The site on this GNAT family acetyltransferase from Turicibacter posed a mixed chemical problem. Aromatic and aliphatic side chains lay among glutamates on its helices, while nearby strands offered backbone groups for hydrogen bonding. A binder had to cover nonpolar surface without leaving polar groups stranded.

Target sequence: MKLKIRKMSELDAFKILFWQYSPPYDWYNLEGCEECLEELLYDEYYSVLNQKEQLIGFFCFGQSAQVSAGKMEGFYRDHEYLDIGLGMNPLLCGKGHGASFVQVGMAYAKNHFKAKKLRLTVADFNQRALKTYQKVGFKEIGEFNSQNIKFKVMSYED

Starting minibinder, 64 residues: MKTDKQLVKEAIERLLERLYKEKEISPDPERVGRQIEELLEVYEKFLKMKETFSDGRGVEKNPV

Co-folded model of the target and the binder:
Amino acid sequence: MKLKIRKMSELDAFKILFWQYSPPYDWYNLEGCEECLEELLYDEYYSVLNQKEQLIGFFCFGQSAQVSAGKMEGFYRDHEYLDIGLGMNPLLCGKGHGASFVQVGMAYAKNHFKAKKLRLTVADFNQRALKTYQKVGFKEIGEFNSQNIKFKVMSYED
Amino acid sequence: MKTDKQLVKEAIERLLERLYKEKEISPDPERVGRQIEELLEVYEKFLKMKETFSDGRGVEKNPV
């Protein structure tokens, strides 16, 4: 899968803002949230496109990939790790593309940010994502709750 | 005072205006035209919403 990565554009942010996932992943729907639009545009977000310039997904890096409750519990204190977040176009989710998509983000983090150690935080109900991260070499290092959602923290080292 | 919905509406409309101007001078006006069509589809979804939604979660990650 050959993908192009660029800084988040306004058009891509608007598309993402109205993505609709199938249950139970509709939890990820942004539904026109203004705060979400600002995050997509002004934090460390990147659009991921195929060679036909179709939007495949996004990556984000750093604090925008962290969850406040996990920060309060100290999961992000080790600054040698770069936090990574990502999301795929709903039309592409659950079709066997997850591992290669994650590996593109990992390579970008290594090459663009010179990161050797990666960390991510994922909702426990998202077993599809958890299995994908395990397949590419992430290992669970802890968990925490935020409201009624359990989150897993996972890490990767070259 | 502007609501969250009004802020998003204005942001979409500003981008639409910029894309129409870009199409006039673009070396590839068909590409810009496709971008306009994509944004119009988003705008149509936006207009169908009675309210924008926010629960303070921000952008949640990892749908794959």

Every structure and outcome here was predicted, and none was measured. Two binder helices lay against target Leu11, Phe14 and Phe18, and a C-terminal tail ran past target Trp27 and Tyr28 to the backbone of target Leu86 and Met88.

## Candidate 1: helices and tail

This candidate had arginine in place of Asp4, methionine in place of Gln35, glutamine in place of Arg57 and proline in place of Glu60. It was predicted to bind worse than the start, which remained the working design. Arg4 formed a salt bridge with target Glu35, but Gln57 gave up target Trp27 for target Gln147, and binder Phe53 lost its backbone hydrogen bond to target Glu31. A loosened tail may have been responsible, though no replacement was isolated.

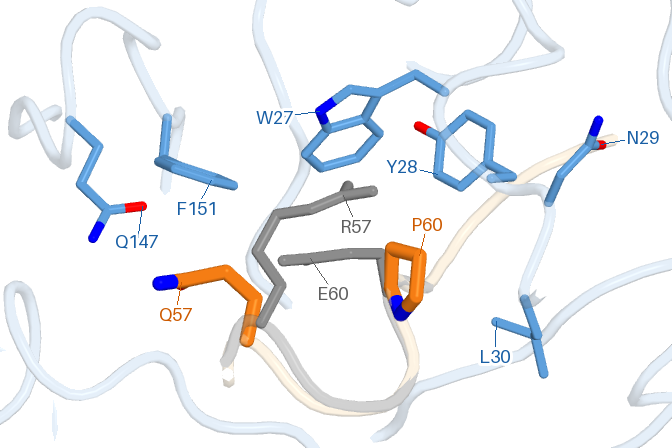
Proline in place of Glu60 and glutamine in place of Arg57 near target Trp27, Tyr28 and Gln147, with old side chains gray, new ones orange and target residues blue. In every panel, a dashed line is a polar contact in that particular model; the description keeps to bonds found in a majority of the models.

## Candidate 2: position 46

With aspartate in place of Phe46, on the second helix, the binder likely ranked far below the working design. The ring had rested on target Phe18, and the variant could not be placed reliably on the target. A carboxylate may have been costly beside that nonpolar surface, or aspartate may have weakened the helix.

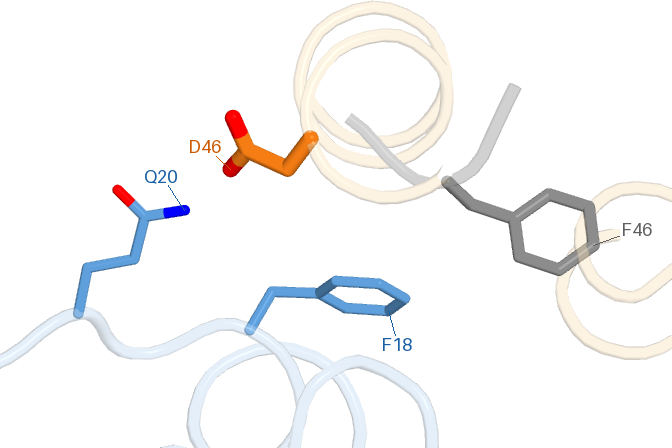
Aspartate in place of Phe46, laid onto the earlier pose beside target Phe18 and Gln20.

## Candidate 3: position 63

Valine in place of Pro63, against the working design: predicted equivalent. This tail position kept target Tyr21 and Tyr28, exchanged target Gly87 for Tyr25, and retained its backbone hydrogen bond to target Met88. The proline ring appeared dispensable.

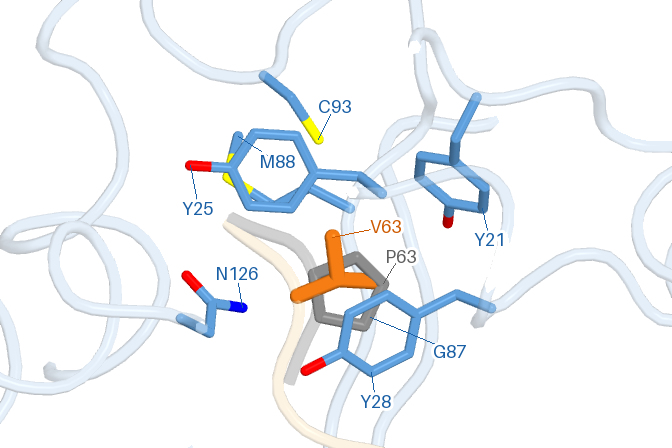
Valine in place of Pro63 near target Tyr21, Tyr25, Tyr28 and Met88.

## Candidate 4: position 35

I judged glutamate in place of Gln35 neutral for predicted binding. Both side chains reached from the second helix to target Leu11, probably through the methylene groups they share, and the new charge found no partner.

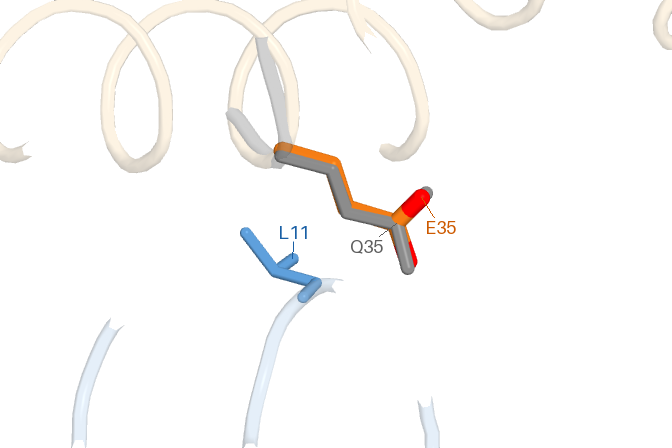
Glutamate in place of Gln35 beside target Leu11.

## Candidate 5: position 63

With leucine in place of Pro63, computed affinity was on par with the working design. Like valine, leucine met target Tyr21, Tyr25 and Tyr28 and preserved the backbone bond to target Met88. Extra bulk brought no evident benefit.

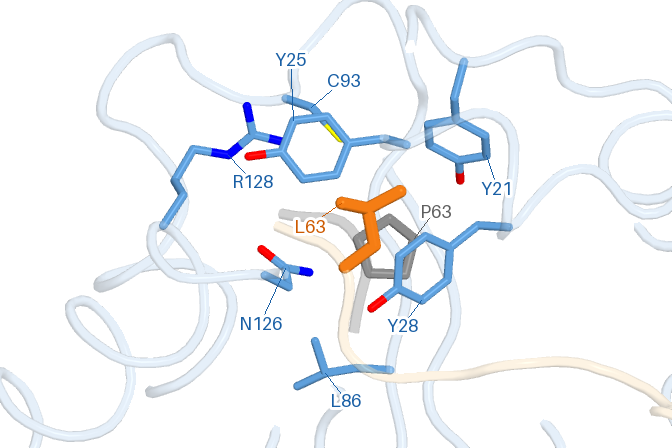
Leucine in place of Pro63 among target Tyr21, Tyr25 and Tyr28.

## Candidate 6: position 63

The variant with asparagine in place of Pro63 was predicted to bind no differently. It left target Tyr21 but hydrogen-bonded to target Asn126 and Arg128. The backbone bond to target Met88 survived again, suggesting that the main chain mattered more here than the side chain.

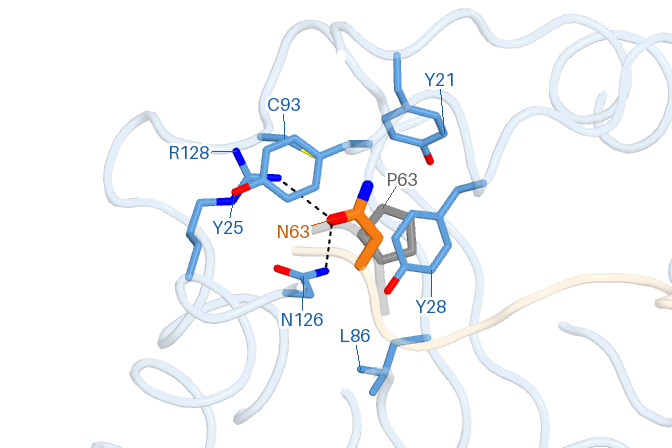
Asparagine in place of Pro63 near target Tyr28, Asn126 and Arg128.

## Candidate 7: position 60

With leucine in place of Glu60, the binder likely ranked alongside the working design. Leucine lay against target Trp27 and Tyr28, as glutamate had. Binder Arg57 lost its hold on that tryptophan, perhaps offsetting any advantage of a nonpolar group beside the rings.

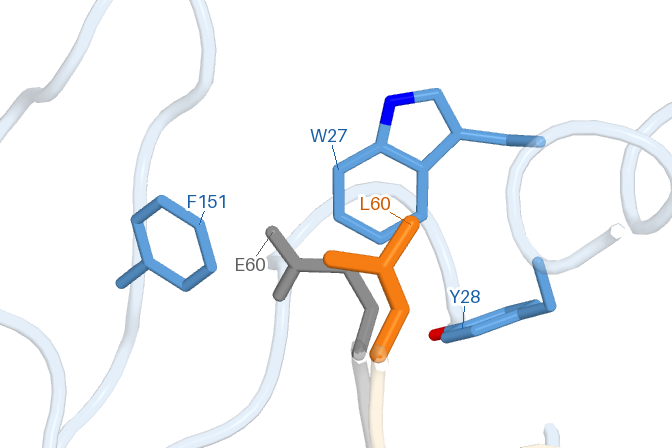
Leucine in place of Glu60 beside target Trp27 and Tyr28.

## Candidate 8: position 39

Alanine in place of Leu39, against the working design: computed as equivalent. Leucine had covered target Leu11 and Phe14 from the second helix, whereas alanine only grazed the former. That packing apparently contributed little.

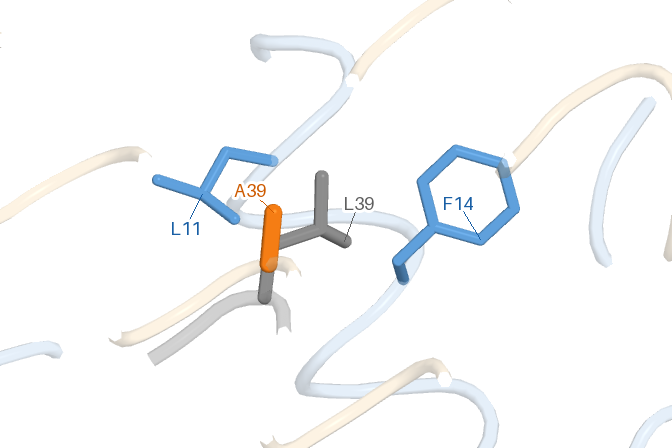
Alanine in place of Leu39 near target Leu11 and Phe14.

## Candidate 9: helices and tail

This candidate had threonine in place of Ile25, isoleucine in place of Val42, proline in place of Glu60 and valine in place of Pro63. I called it a winner for predicted binding, and all four replacements entered the working design.

Position 25 made no lasting target contact before or after, and Ile42 kept valine's partners, target Phe14, Lys15 and Phe18. Pro60 extended its nonpolar contact to target Leu30, while binder Asn62 gained a hydrogen bond to the backbone of target Leu86. The tail may have seated better, but no single replacement earned the credit: Val63 had been neutral alone, and Pro60 had appeared in a losing combination.

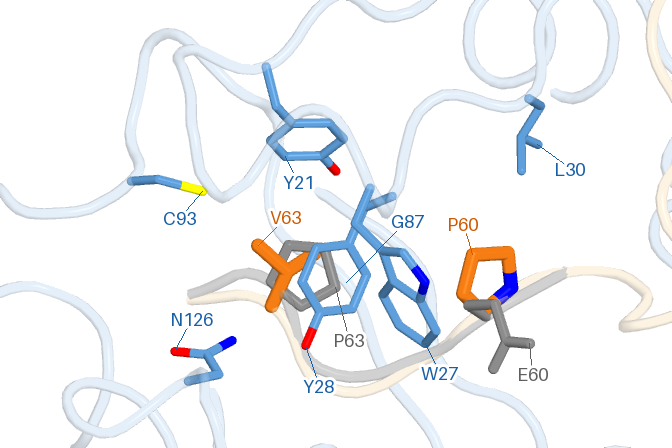
Valine in place of Pro63 and proline in place of Glu60 near target Tyr21, Trp27, Tyr28 and Leu30.

## Candidate 10: position 64

With leucine in place of Val64, modelled affinity matched that of the new working design. The terminal residue kept target Met88, Ala129 and Thr132 and reached on to target Phe101, Val102 and Tyr133. The added contacts did not explain the unchanged outcome.

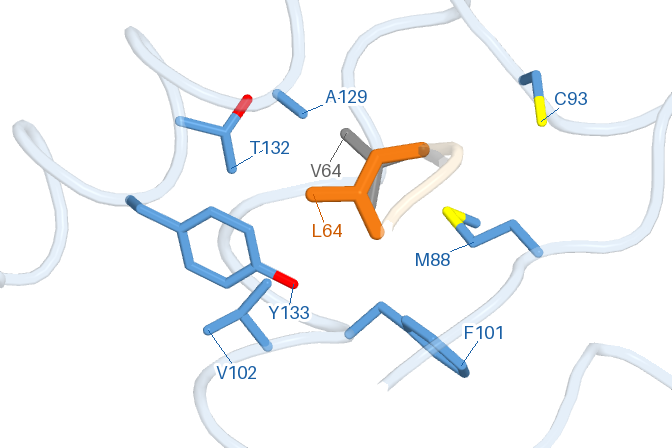
Leucine in place of Val64 near target Met88, Phe101, Val102 and Tyr133.

## Candidate 11: position 60

For methionine in place of Pro60, predicted binding was no different. Methionine stayed on target Trp27 and Tyr28 and traded target Leu30 for Phe151, plausibly an even exchange of nonpolar surface.

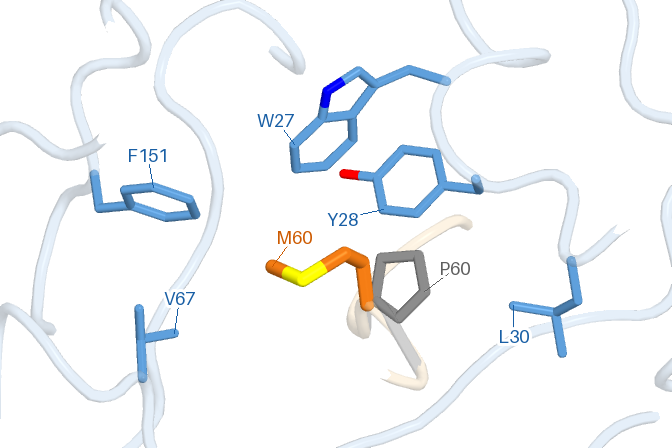
Methionine in place of Pro60 near target Trp27, Tyr28, Leu30 and Phe151.

## Candidate 12: position 46

With alanine in place of Phe46, the binder likely ranked above the working design, and the replacement was carried forward. Alanine hardly reached target Phe18, where the ring had rested. On the first helix, binder Val8 gained target Leu17, and binder Asp4 exchanged a like-charge approach to target Glu34 for a hydrogen bond to its backbone.

Removing bulk may have let the helices settle differently. Aspartate's earlier failure therefore probably reflected its charge or poor helix propensity more than the missing ring.

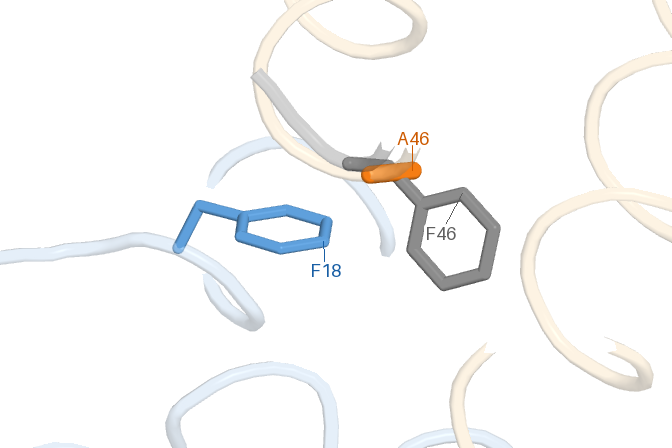
Alanine in place of Phe46 beside target Phe18.

## Candidate 13: position 15

Proline in place of Leu15, against the working design: predicted far worse. Packing against target Glu10 and Phe14 disappeared, and binder Asp4 and Leu7 lost target Glu34. Proline lacks the amide hydrogen needed within a helix, so it probably distorted or displaced the first helix.

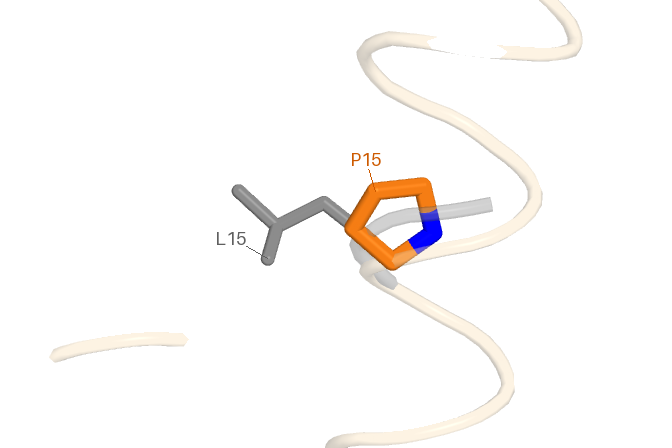
Proline in place of Leu15, with the old binder laid onto the new pose and no target residue near enough to draw.

## Candidate 14: the tail

This candidate had tyrosine in place of Gly56, tryptophan in place of Arg57, histidine in place of Val59 and isoleucine in place of Asn62. I counted it a loser for predicted binding.

Positions 56 and 57 lost hydrogen bonds to target Glu35 and Trp27, respectively. His59 left the patch that valine had occupied among target Leu30, Cys36 and Leu40. Ile62 kept its main-chain bonds but could not reproduce the amide's bonds to target Tyr133 and the backbone of target Leu86 and Thr121. Any of these losses could have contributed.

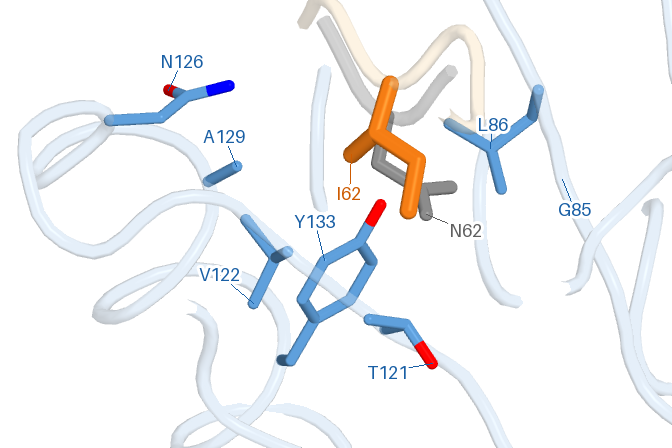
Isoleucine in place of Asn62 near target Leu86, Thr121, Val122 and Tyr133.

## Candidate 15: first helix and tail

This candidate had tyrosine in place of Val8, asparagine in place of Ser54, tryptophan in place of Arg57 and asparagine in place of Lys61. Its computed affinity fell far below that of the working design.

Tyr8 added hydrogen bonds to the target backbone and Trp57 added packing, while Asn54 lost serine's bond to target Glu35. Lys61 had formed a salt bridge with target Glu39 and hydrogen bonds to target Tyr45 and Ser64, all absent with the shorter, neutral asparagine. That loss was a plausible cause, but it was not tested alone.

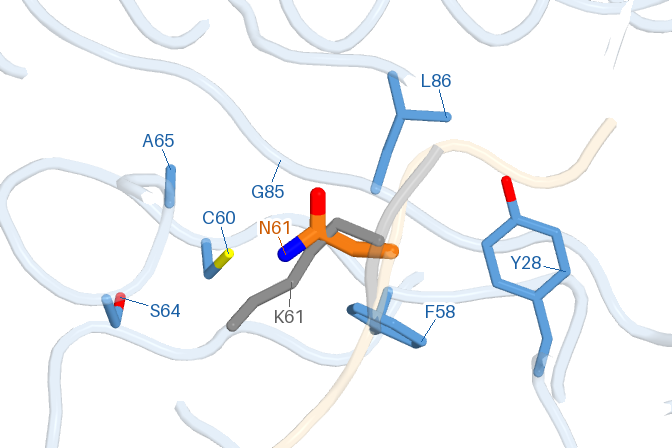
Asparagine in place of Lys61 near target Tyr28, Cys60, Ser64 and Leu86.

## Candidate 16: second helix and tail

This candidate had valine in place of Ile42, leucine in place of Ala46, lysine in place of Gly58 and isoleucine in place of Val64. It was predicted to bind about as well as the working design. Val42 kept the same partners, Leu46 restored packing on target Phe18, and Lys58, like glycine, only brushed target Cys36 and Glu39. Ile64 reached target Phe101 and Tyr133. The individual effects may have been small or may have cancelled.

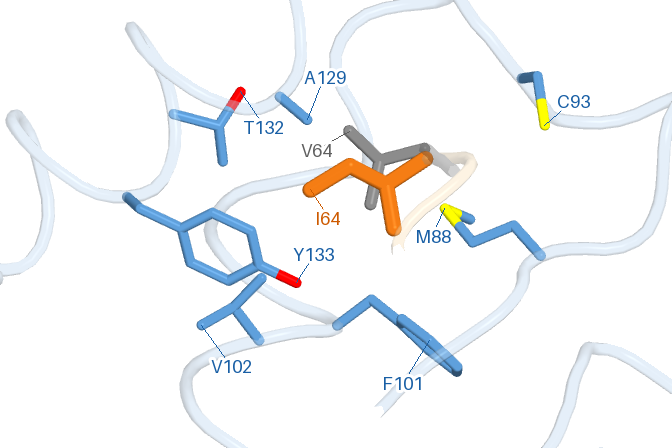
Isoleucine in place of Val64 near target Met88, Phe101 and Tyr133.

## Candidate 17: position 11

With tryptophan in place of Ala11, the binder likely ranked level with the working design. Alanine had touched only target Phe14. From the first helix, the indole added target Leu37, Glu38, Leu41 and Tyr42 and a hydrogen bond to target Glu10. Why this brought no gain was unclear from the contacts.

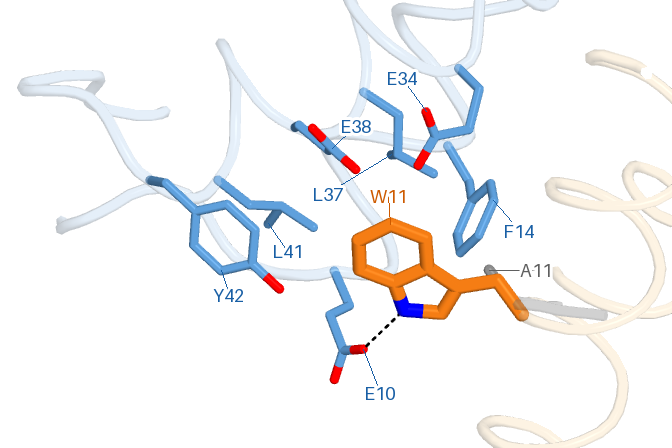
Tryptophan in place of Ala11 near target Glu10, Phe14, Leu37 and Tyr42.

## The resulting design

Candidate 12 was the best overall, with a confidently modelled interface and predicted binding far better than the start. It carried Thr25, Ile42, Ala46, Pro60 and Val63.

Final sequence: MKTDKQLVKEAIERLLERLYKEKETSPDPERVGRQIEELLEIYEKALKMKETFSDGRGVPKNVV

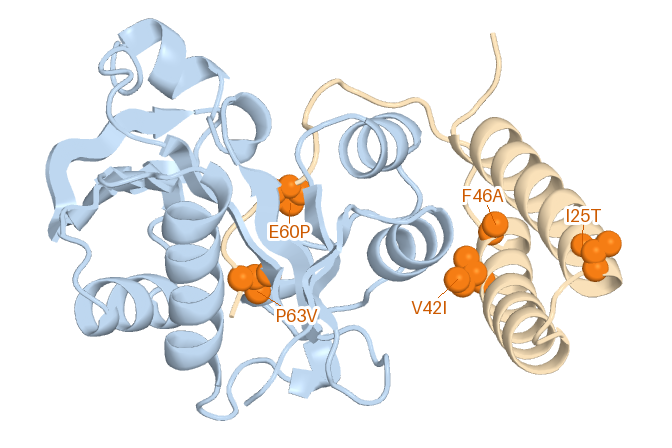
The final complex, with the target pale blue, the binder pale orange and side chains differing from the start as orange spheres.

## What the target asked of a binder

The predictions favored intact helices presenting nonpolar side chains, including binder Ile12, Leu15 and Ile42, to the patch around target Phe14 and Phe18. Binder Arg18 and Glu38 flanked it with salt bridges to target Glu10 and Lys15, though neither was varied. Alanine was preferred to phenylalanine at binder position 46.

In the tail, the favored designs kept a compact nonpolar Val59, a long cationic Lys61 reaching target Glu39, and hydrogen-bonding Arg57 and Asn62, although the evidence for each came from combined replacements. Binder position 60 accepted several side chains against target Trp27 and Tyr28, position 63 tolerated variety while its backbone bond held, and position 64 accepted valine, leucine or isoleucine.

The predictions argued against aspartate at binder position 46, proline at position 15, and combinations that stripped the tail's polar bonds. Enlarging side chains to touch more surface, as at positions 11 and 64, brought no predicted gain.